# Editing an antibody against a Mesorhizobium DUF1127 protein

One histidine stood out on the target, a DUF1127 domain-containing protein from Mesorhizobium sp. It projected from a helix rich in histidines and acidic residues, and both chains of the starting antibody Fv reached it.

Target sequence: MSAAQRAKHLDERGLRLAISVIELWISISASRLGYWRDLGMSDEKIRIRLGLLHTDHHTMVDTYERRFGELPRRPLGSVVTSGAF

Starting antibody: VH: DVQLQESGPSLVKPSQTLSLTCSVTGDSSTRNIWSWIRKFPGNRLEYMGYVLNPYMTVYNPSLKSRISITRDTSKNQYYLDLNSVTTEDTATYYCANRSVEYWGQGTLVTVSA VL: DIVLTQSPATLSVTPGNSVSLSCRASQSVGDSLHWYQQKSHESPRLLIKYASQSLSGIPSRFSGSGSGTDFTLSINSVETEDFGMYFCQQRLEQLRTFGGGTKLEIK

A model of the two together, with the target as the first chain:
Amino acid sequence: MSAAQRAKHLDERGLRLAISVIELWISISASRLGYWRDLGMSDEKIRIRLGLLHTDHHTMVDTYERRFGELPRRPLGSVVTSGAF
Amino acid sequence: DVQLQESGPSLVKPSQTLSLTCSVTGDSSTRNIWSWIRKFPGNRLEYMGYVLNPYMTVYNPSLKSRISITRDTSKNQYYLDLNSVTTEDTATYYCANRSVEYWGQGTLVTVSA
Amino acid sequence: DIVLTQSPATLSVTPGNSVSLSCRASQSVGDSLHWYQQKSHESPRLLIKYASQSLSGIPSRFSGSGSGTDFTLSINSVETEDFGMYFCQQRLEQLRTFGGGTKLEIK
Repeated sequence: MSAAQRAKHLDERGLRLAISVIELWISISASRLGYWRDLGMSDEKIRIRLGLLHTDHHTMVDTYERRFGELPRRPLGSVVTSGAF
Repeated sequence: DVQLQESGPSLVKPSQTLSLTCSVTGDSSTRNIWSWIRKFPGNRLEYMGYVLNPYMTVYNPSLKSRISITRDTSKNQYYLDLNSVTTEDTATYYCANRSVEYWGQGTLVTVSA
Repeated sequence: DIVLTQSPATLSVTPGNSVSLSCRASQSVGDSLHWYQQKSHESPRLLIKYASQSLSGIPSRFSGSGSGTDFTLSINSVETEDFGMYFCQQRLEQLRTFGGGTKLEIK
């Protein structure tokens, strides 16, 4: 099921949560590049993974903006440190 | 309402780095993410890119090796650095939100010897 | 890259008449297209969201239509304050692109 299909069926809070989860996964994946390389993942696989997450993020945020307007303010640290909306 | 204000030098010499600041003020329910857009003489607009966090950036490929967009969350400020400028980088520079709904006033930067 | 081609480059009109501005995309963008107005010495202003969605504070004489690759901004009964530049922008991709603009000027 595509990110677009998932996004159109979530309510406003569900979509905000999904976006926050994607942002967390991007942060974790990017900050752990050395870890993935040590496990033998090629730079190409890492790049593809991050690209897919960025594409999903774009799709989810665009869907949110279309349905509900501007995404509420989110300081960079709150995604990483809070775990809650 | 959200207010955006660009600041920085109006004149930059070729080969130097163009550095601009976008200051964001006002009541906002908007996301803490801002983009940079420039308008060349002749009215062509170019989307330069945005940053969400150090790991999530989108840069125009034509600028990729020269551009850096960063933020300081404590000051609610966003920065544009464009390296190795030429006269072709002369433009009015705007900051805008990710959805490109709110725009700053713009600041004209001239690149000349 | 998605290229947006706007036509005509310049459109001369007598106030009171209606006009249509064209934006064509090099590939389908669905309805992910915005229209902006920029008057002299001002920042751009968003007029129409997602091809046809109206906005609070924008006069009802502005309307948008189209989907896919062909889009139109219509201005019914142009007023003197409407003269300036008009840009389309696609937002299907993370990297936005703008059309080259249409200058609306007094005939």

That histidine was H58. Antibody residues below carry HC or LC for the heavy or light chain, and unprefixed residues belong to the target. Numbering runs sequentially along each chain. All structures and effects on binding were computed, and none was tested by experiment. Each candidate was compared with the template, the best design up to that point.

## HC I33->M

HC I33->M, in CDR-H1, ranked better than the starting antibody. The isoleucine had made no consistent contact, whereas methionine rested against V61, probably because its longer, unbranched side chain could reach that hydrophobic spot. HC Y55 also picked up S27. This candidate became the template.

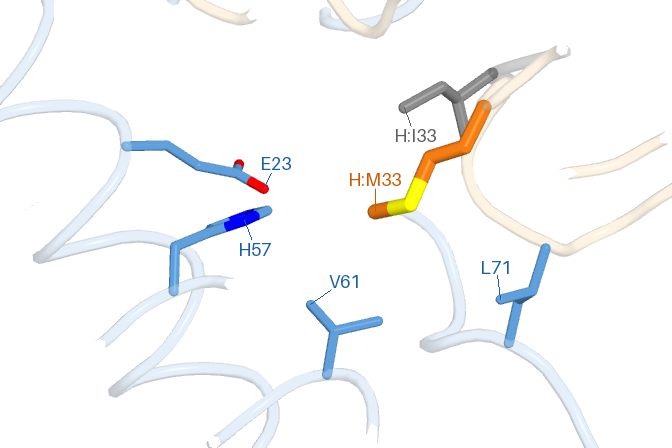
HC I33->M, with the old side chain in gray, the new one in orange, and target E23, H57, V61 and L71 in blue. In every panel, a dashed line is a polar contact in that particular model; the description keeps to bonds found in a majority of the models.

## LC E93->T

LC E93->T, in CDR-L3, was predicted to be tolerated, ranking about level with the template. Glutamate and threonine both only grazed H58, so the charge apparently contributed little. The template stayed as it was.

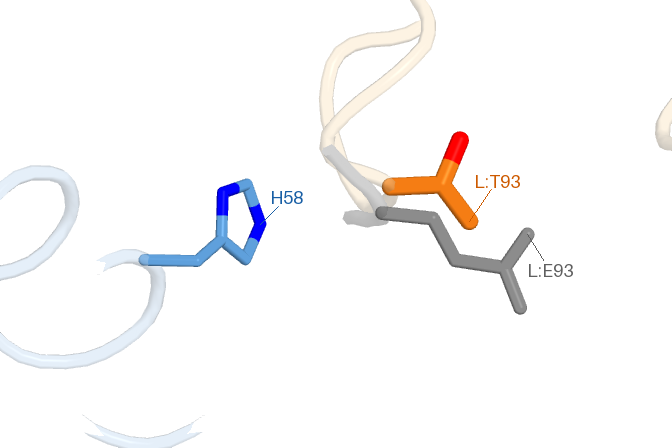
LC E93->T beside target H58.

## HC R31->S and LC Q94->L

Together, HC R31->S and LC Q94->L outperformed the template in silico. In CDR-H1, arginine had formed a salt bridge with E23 and leaned on P75, while serine merely brushed L71. In CDR-L3, glutamine's hydrogen bonds with H54 and H58 gave way to leucine packing against both histidines, whose rings can suit a nonpolar neighbor.

The antibody shifted, bringing HC Y50 onto H54 and HC T30 onto R73, while some CDR-H2 contacts disappeared. This comparison could not divide the credit between the edits, and both were carried forward.

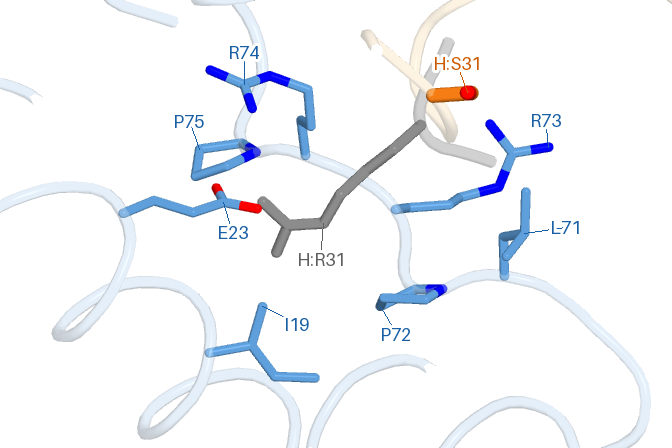
HC R31->S with target E23, L71, P75 and nearby residues.

## LC Y50->L

Predicted affinity was far lower with LC Y50->L, and the edit was dropped. This CDR-L2 tyrosine had hydrogen-bonded to the side chain and backbone of D62 while lying against D62, E65 and R66. The leucine candidate could not be placed reliably on the target. Losing both the hydroxyl and the broad ring was a plausible cause.

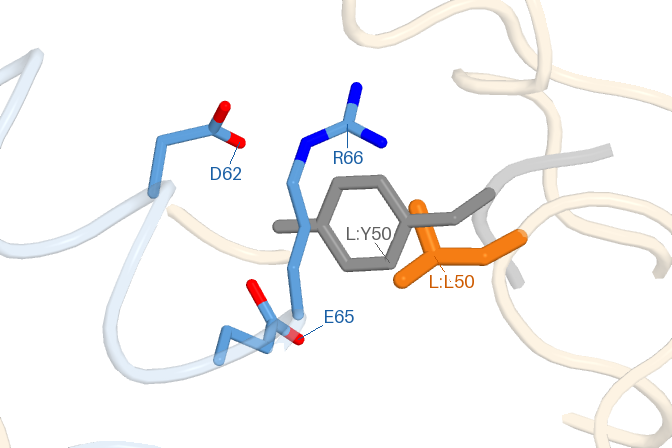
LC Y50->L with target D62, E65 and R66.

## HC L52->Y

HC L52->Y, in CDR-H2, ranked far lower and was set aside. Leucine had nestled against H57 and F85, but tyrosine met I26 instead. HC M56 lost L53, and HC S99 lost its hydrogen bond to E65. Despite new CDR-H3 contacts with H58 and L71, the larger ring seemed to fit poorly.

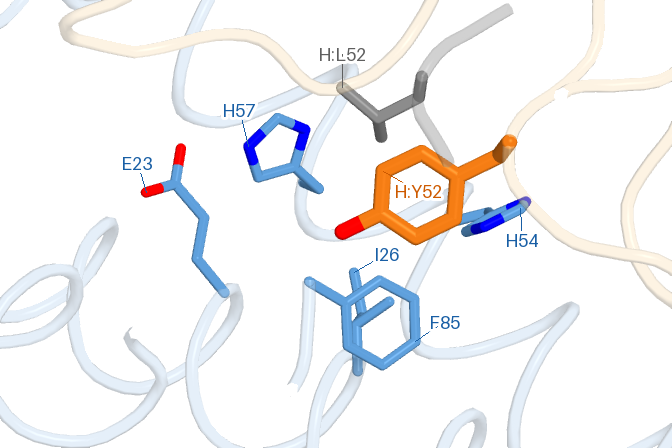
HC L52->Y among target residues including I26, H57 and F85.

## HC T30->S

HC T30->S was predicted to be advantageous. Threonine had packed against L71 and R73, whereas serine hydrogen-bonded to E23, as did its neighbor HC S31. Nearby in CDR-H1, backbone pairing with R74 passed from HC S29 to HC S28, and HC S29 bonded to the backbone of P72.

Removing a methyl group while keeping the hydroxyl may have let the loop settle into this polar network. The edit joined the template.

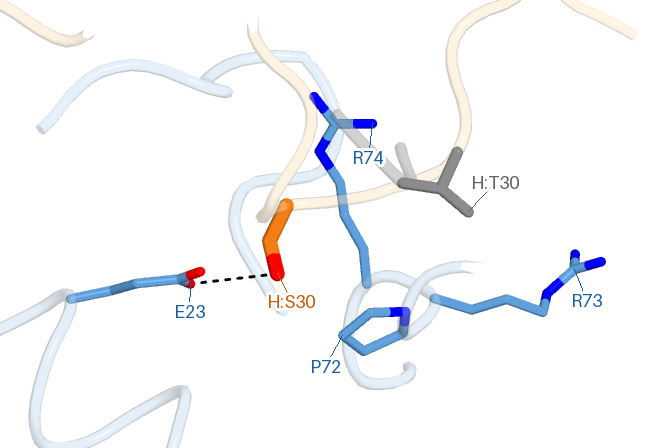
HC T30->S with target E23, P72, R73 and R74, the old binder overlaid on the new pose.

## HC L52->Y on the updated template

Repeated on this template, HC L52->Y ranked far worse and was not kept. Tyrosine held H57 and reached H54, but gave up F85, and HC S30 lost its bond to E23. Neither tyrosine candidate preserved leucine's contact with F85, suggesting that the smaller side chain suited this space.

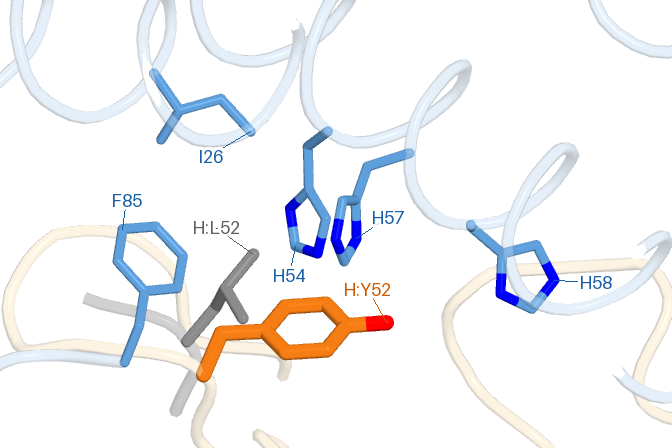
HC L52->Y with target I26, H54, H57, H58 and F85.

## LC E93->T on the updated template

LC E93->T left the ranking essentially unchanged. Either side chain again made only glancing contact with H58, and HC L52 slipped off H57 at no evident cost. The template kept its glutamate.

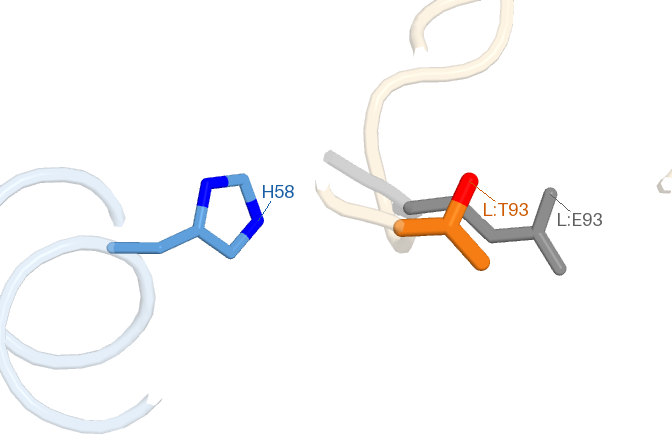
LC E93->T next to target H58.

## HC M56->L

HC M56->L, in CDR-H2, was predicted to be highly damaging. Methionine had fitted among I26, L50 and H54. Leucine retained only I26 of these and added H57. The pose moved, and CDR-H1 lost hydrogen bonds to E23, P72 and R74. A branched side chain perhaps could not follow the path of the flexible methionine, which stayed in the template.

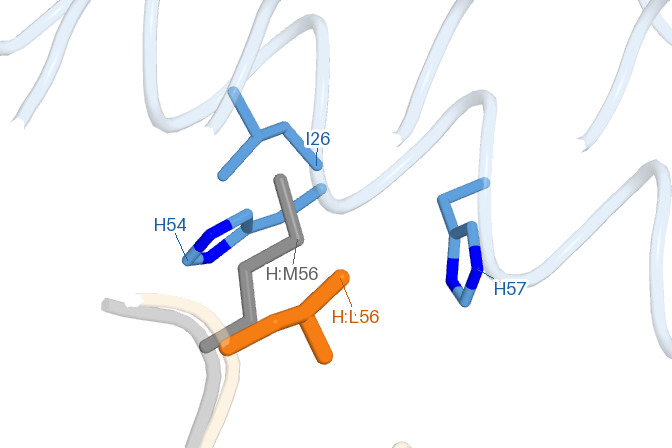
HC M56->L with target I26, H54 and H57, the old binder overlaid on the new pose.

## HC N32->T

HC N32->T underperformed by a wide margin in silico and was discarded. Asparagine had rested on L71, while threonine touched F85. The CDR-H1 bonds from HC S28, HC S29 and HC S30 vanished, so branching next to the backbone may have disturbed the loop's shape.

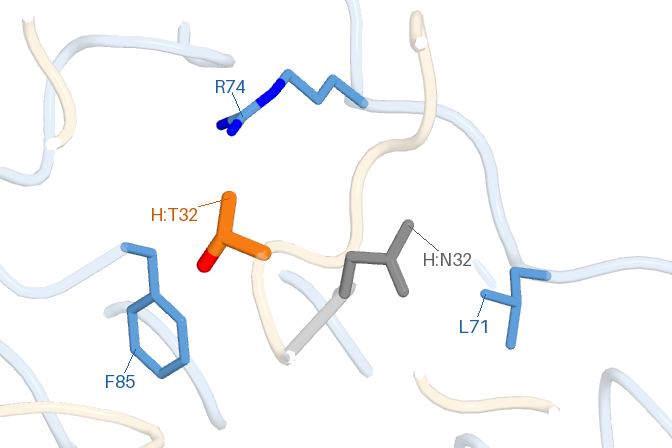
HC N32->T with target L71, R74 and F85.

## HC R98->Y

The candidate carrying HC R98->Y, in CDR-H3, ranked worse. Tyrosine preserved arginine's packing against V61 and L71 but hydrogen-bonded to H58 instead of H57. The antibody shifted and lost CDR-H1 bonds to E23, P72 and R74, which probably outweighed new packing by HC M33 and HC L52. Arginine was retained.

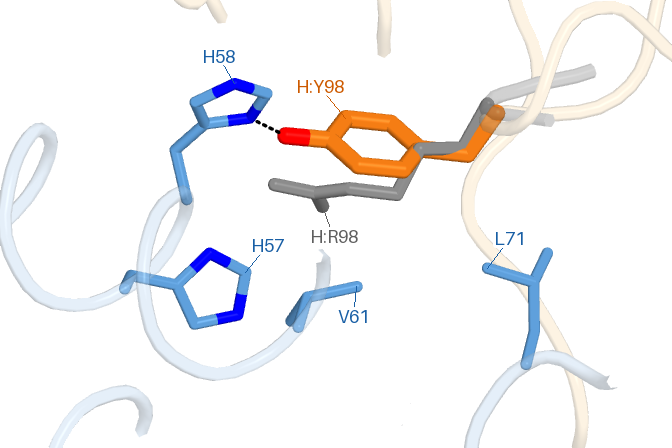
HC R98->Y with target H57, H58, V61 and L71.

## HC T57->M

With HC T57->M, in CDR-H2, predicted affinity was much lower, and the edit was left behind. Both residues scarcely reached H54, so direct contacts did not explain the drop. The effect may have been indirect: CDR-H1 lost contacts with L71, P72 and R74, and HC E101 came near the similarly charged E65.

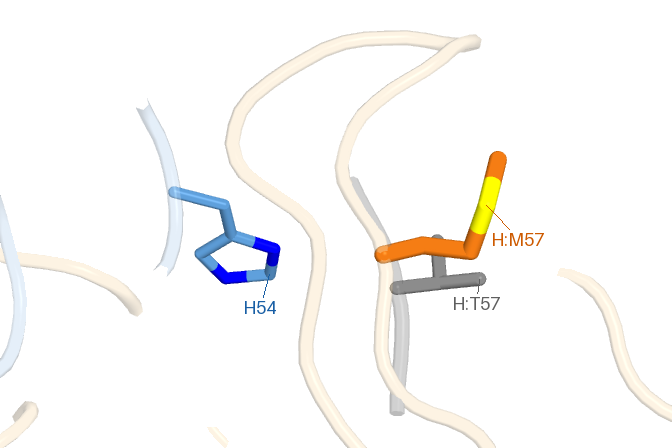
HC T57->M beside target H54.

## LC L94->Q

LC L94->Q, which restored the starting residue, ranked far lower. Leucine had covered H54 and H58, but with glutamine no dependable pose emerged. The reversal supported keeping leucine in this template, although it did not reveal whether HC R31->S had helped on its own.

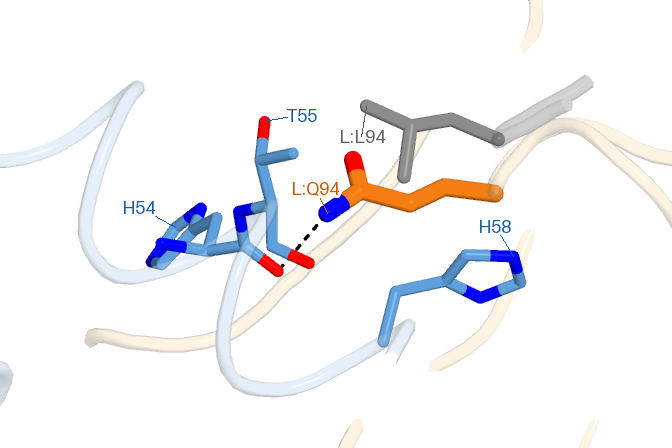
LC L94->Q with target H54, T55 and H58.

## HC R98->K

HC R98->K was predicted to be strongly damaging and was not adopted. Lysine kept the positive charge, but bonded to H58 rather than H57 and lost the packing against V61 and L71. The pose shifted and CDR-H1 bonds broke, as with tyrosine. Arginine's reach and flat end seemed to matter beyond its charge, and retained packing might explain tyrosine's smaller penalty.

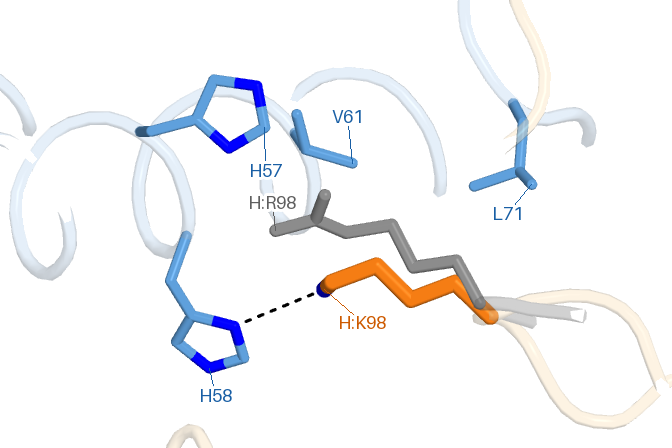
HC R98->K with target H57, H58, V61 and L71.

## HC N32->I and LC D31->Q

The combination of HC N32->I and LC D31->Q ranked far worse, and neither edit was kept. Isoleucine, branched like threonine, traded L71 for F85, with the same loss of CDR-H1 bonds. In CDR-L1, neutral glutamine replaced aspartate's salt bridge to R66 with a faint touch. Either change, or both, could have been responsible.

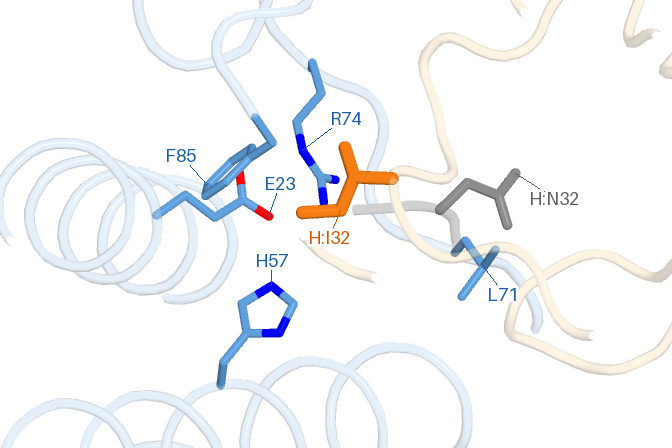
HC N32->I with target E23, H57, L71, R74 and F85.

## The resulting design

The best design combined HC T30->S, HC R31->S, HC I33->M and LC Q94->L. It ranked far better than the start, and its interface was predicted with moderate confidence.

Final sequence: VH: DVQLQESGPSLVKPSQTLSLTCSVTGDSSSSNMWSWIRKFPGNRLEYMGYVLNPYMTVYNPSLKSRISITRDTSKNQYYLDLNSVTTEDTATYYCANRSVEYWGQGTLVTVSA VL: DIVLTQSPATLSVTPGNSVSLSCRASQSVGDSLHWYQQKSHESPRLLIKYASQSLSGIPSRFSGSGSGTDFTLSINSVETEDFGMYFCQQRLELLRTFGGGTKLEIK

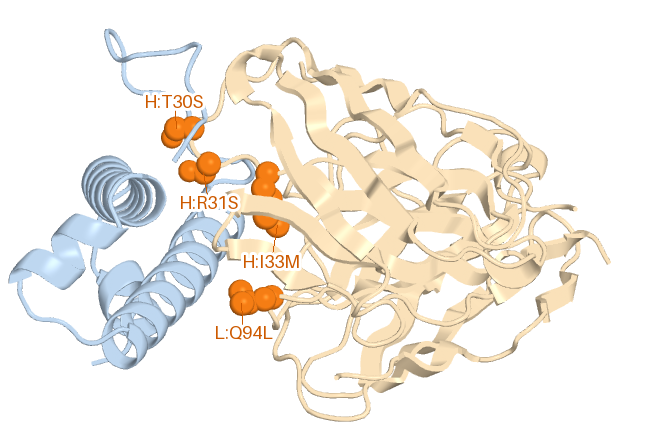
The final complex, with the target in pale blue, the antibody in pale orange and side chains that differ from the start as orange spheres.

## What this target wants

The predictions favored small hydroxyl side chains at HC 30 and HC 31, bonding to E23 while their loop followed the target from L71 to R74. They favored hydrophobic residues of particular shapes around the histidines: leucine at LC 94 and HC 52, and methionine at HC 56. Methionine also helped at HC 33, although its V61 contact did not persist.

Along the helix, the models preferred arginine at HC 98 against H57 and V61, and tyrosine at LC 50 against D62. Complementary charges remained in the best design, with LC K49 and LC R91 at E65 and LC D31 at R66, though none was edited alone.

The predictions argued against tyrosine at HC 52, branching near the backbone at HC 32, methionine at HC 57 and glutamine at LC 94. Even conservative swaps at HC 56 and HC 98 ranked far lower, and like several other losing candidates they gave up CDR-H1 hydrogen bonds outside the edited loop.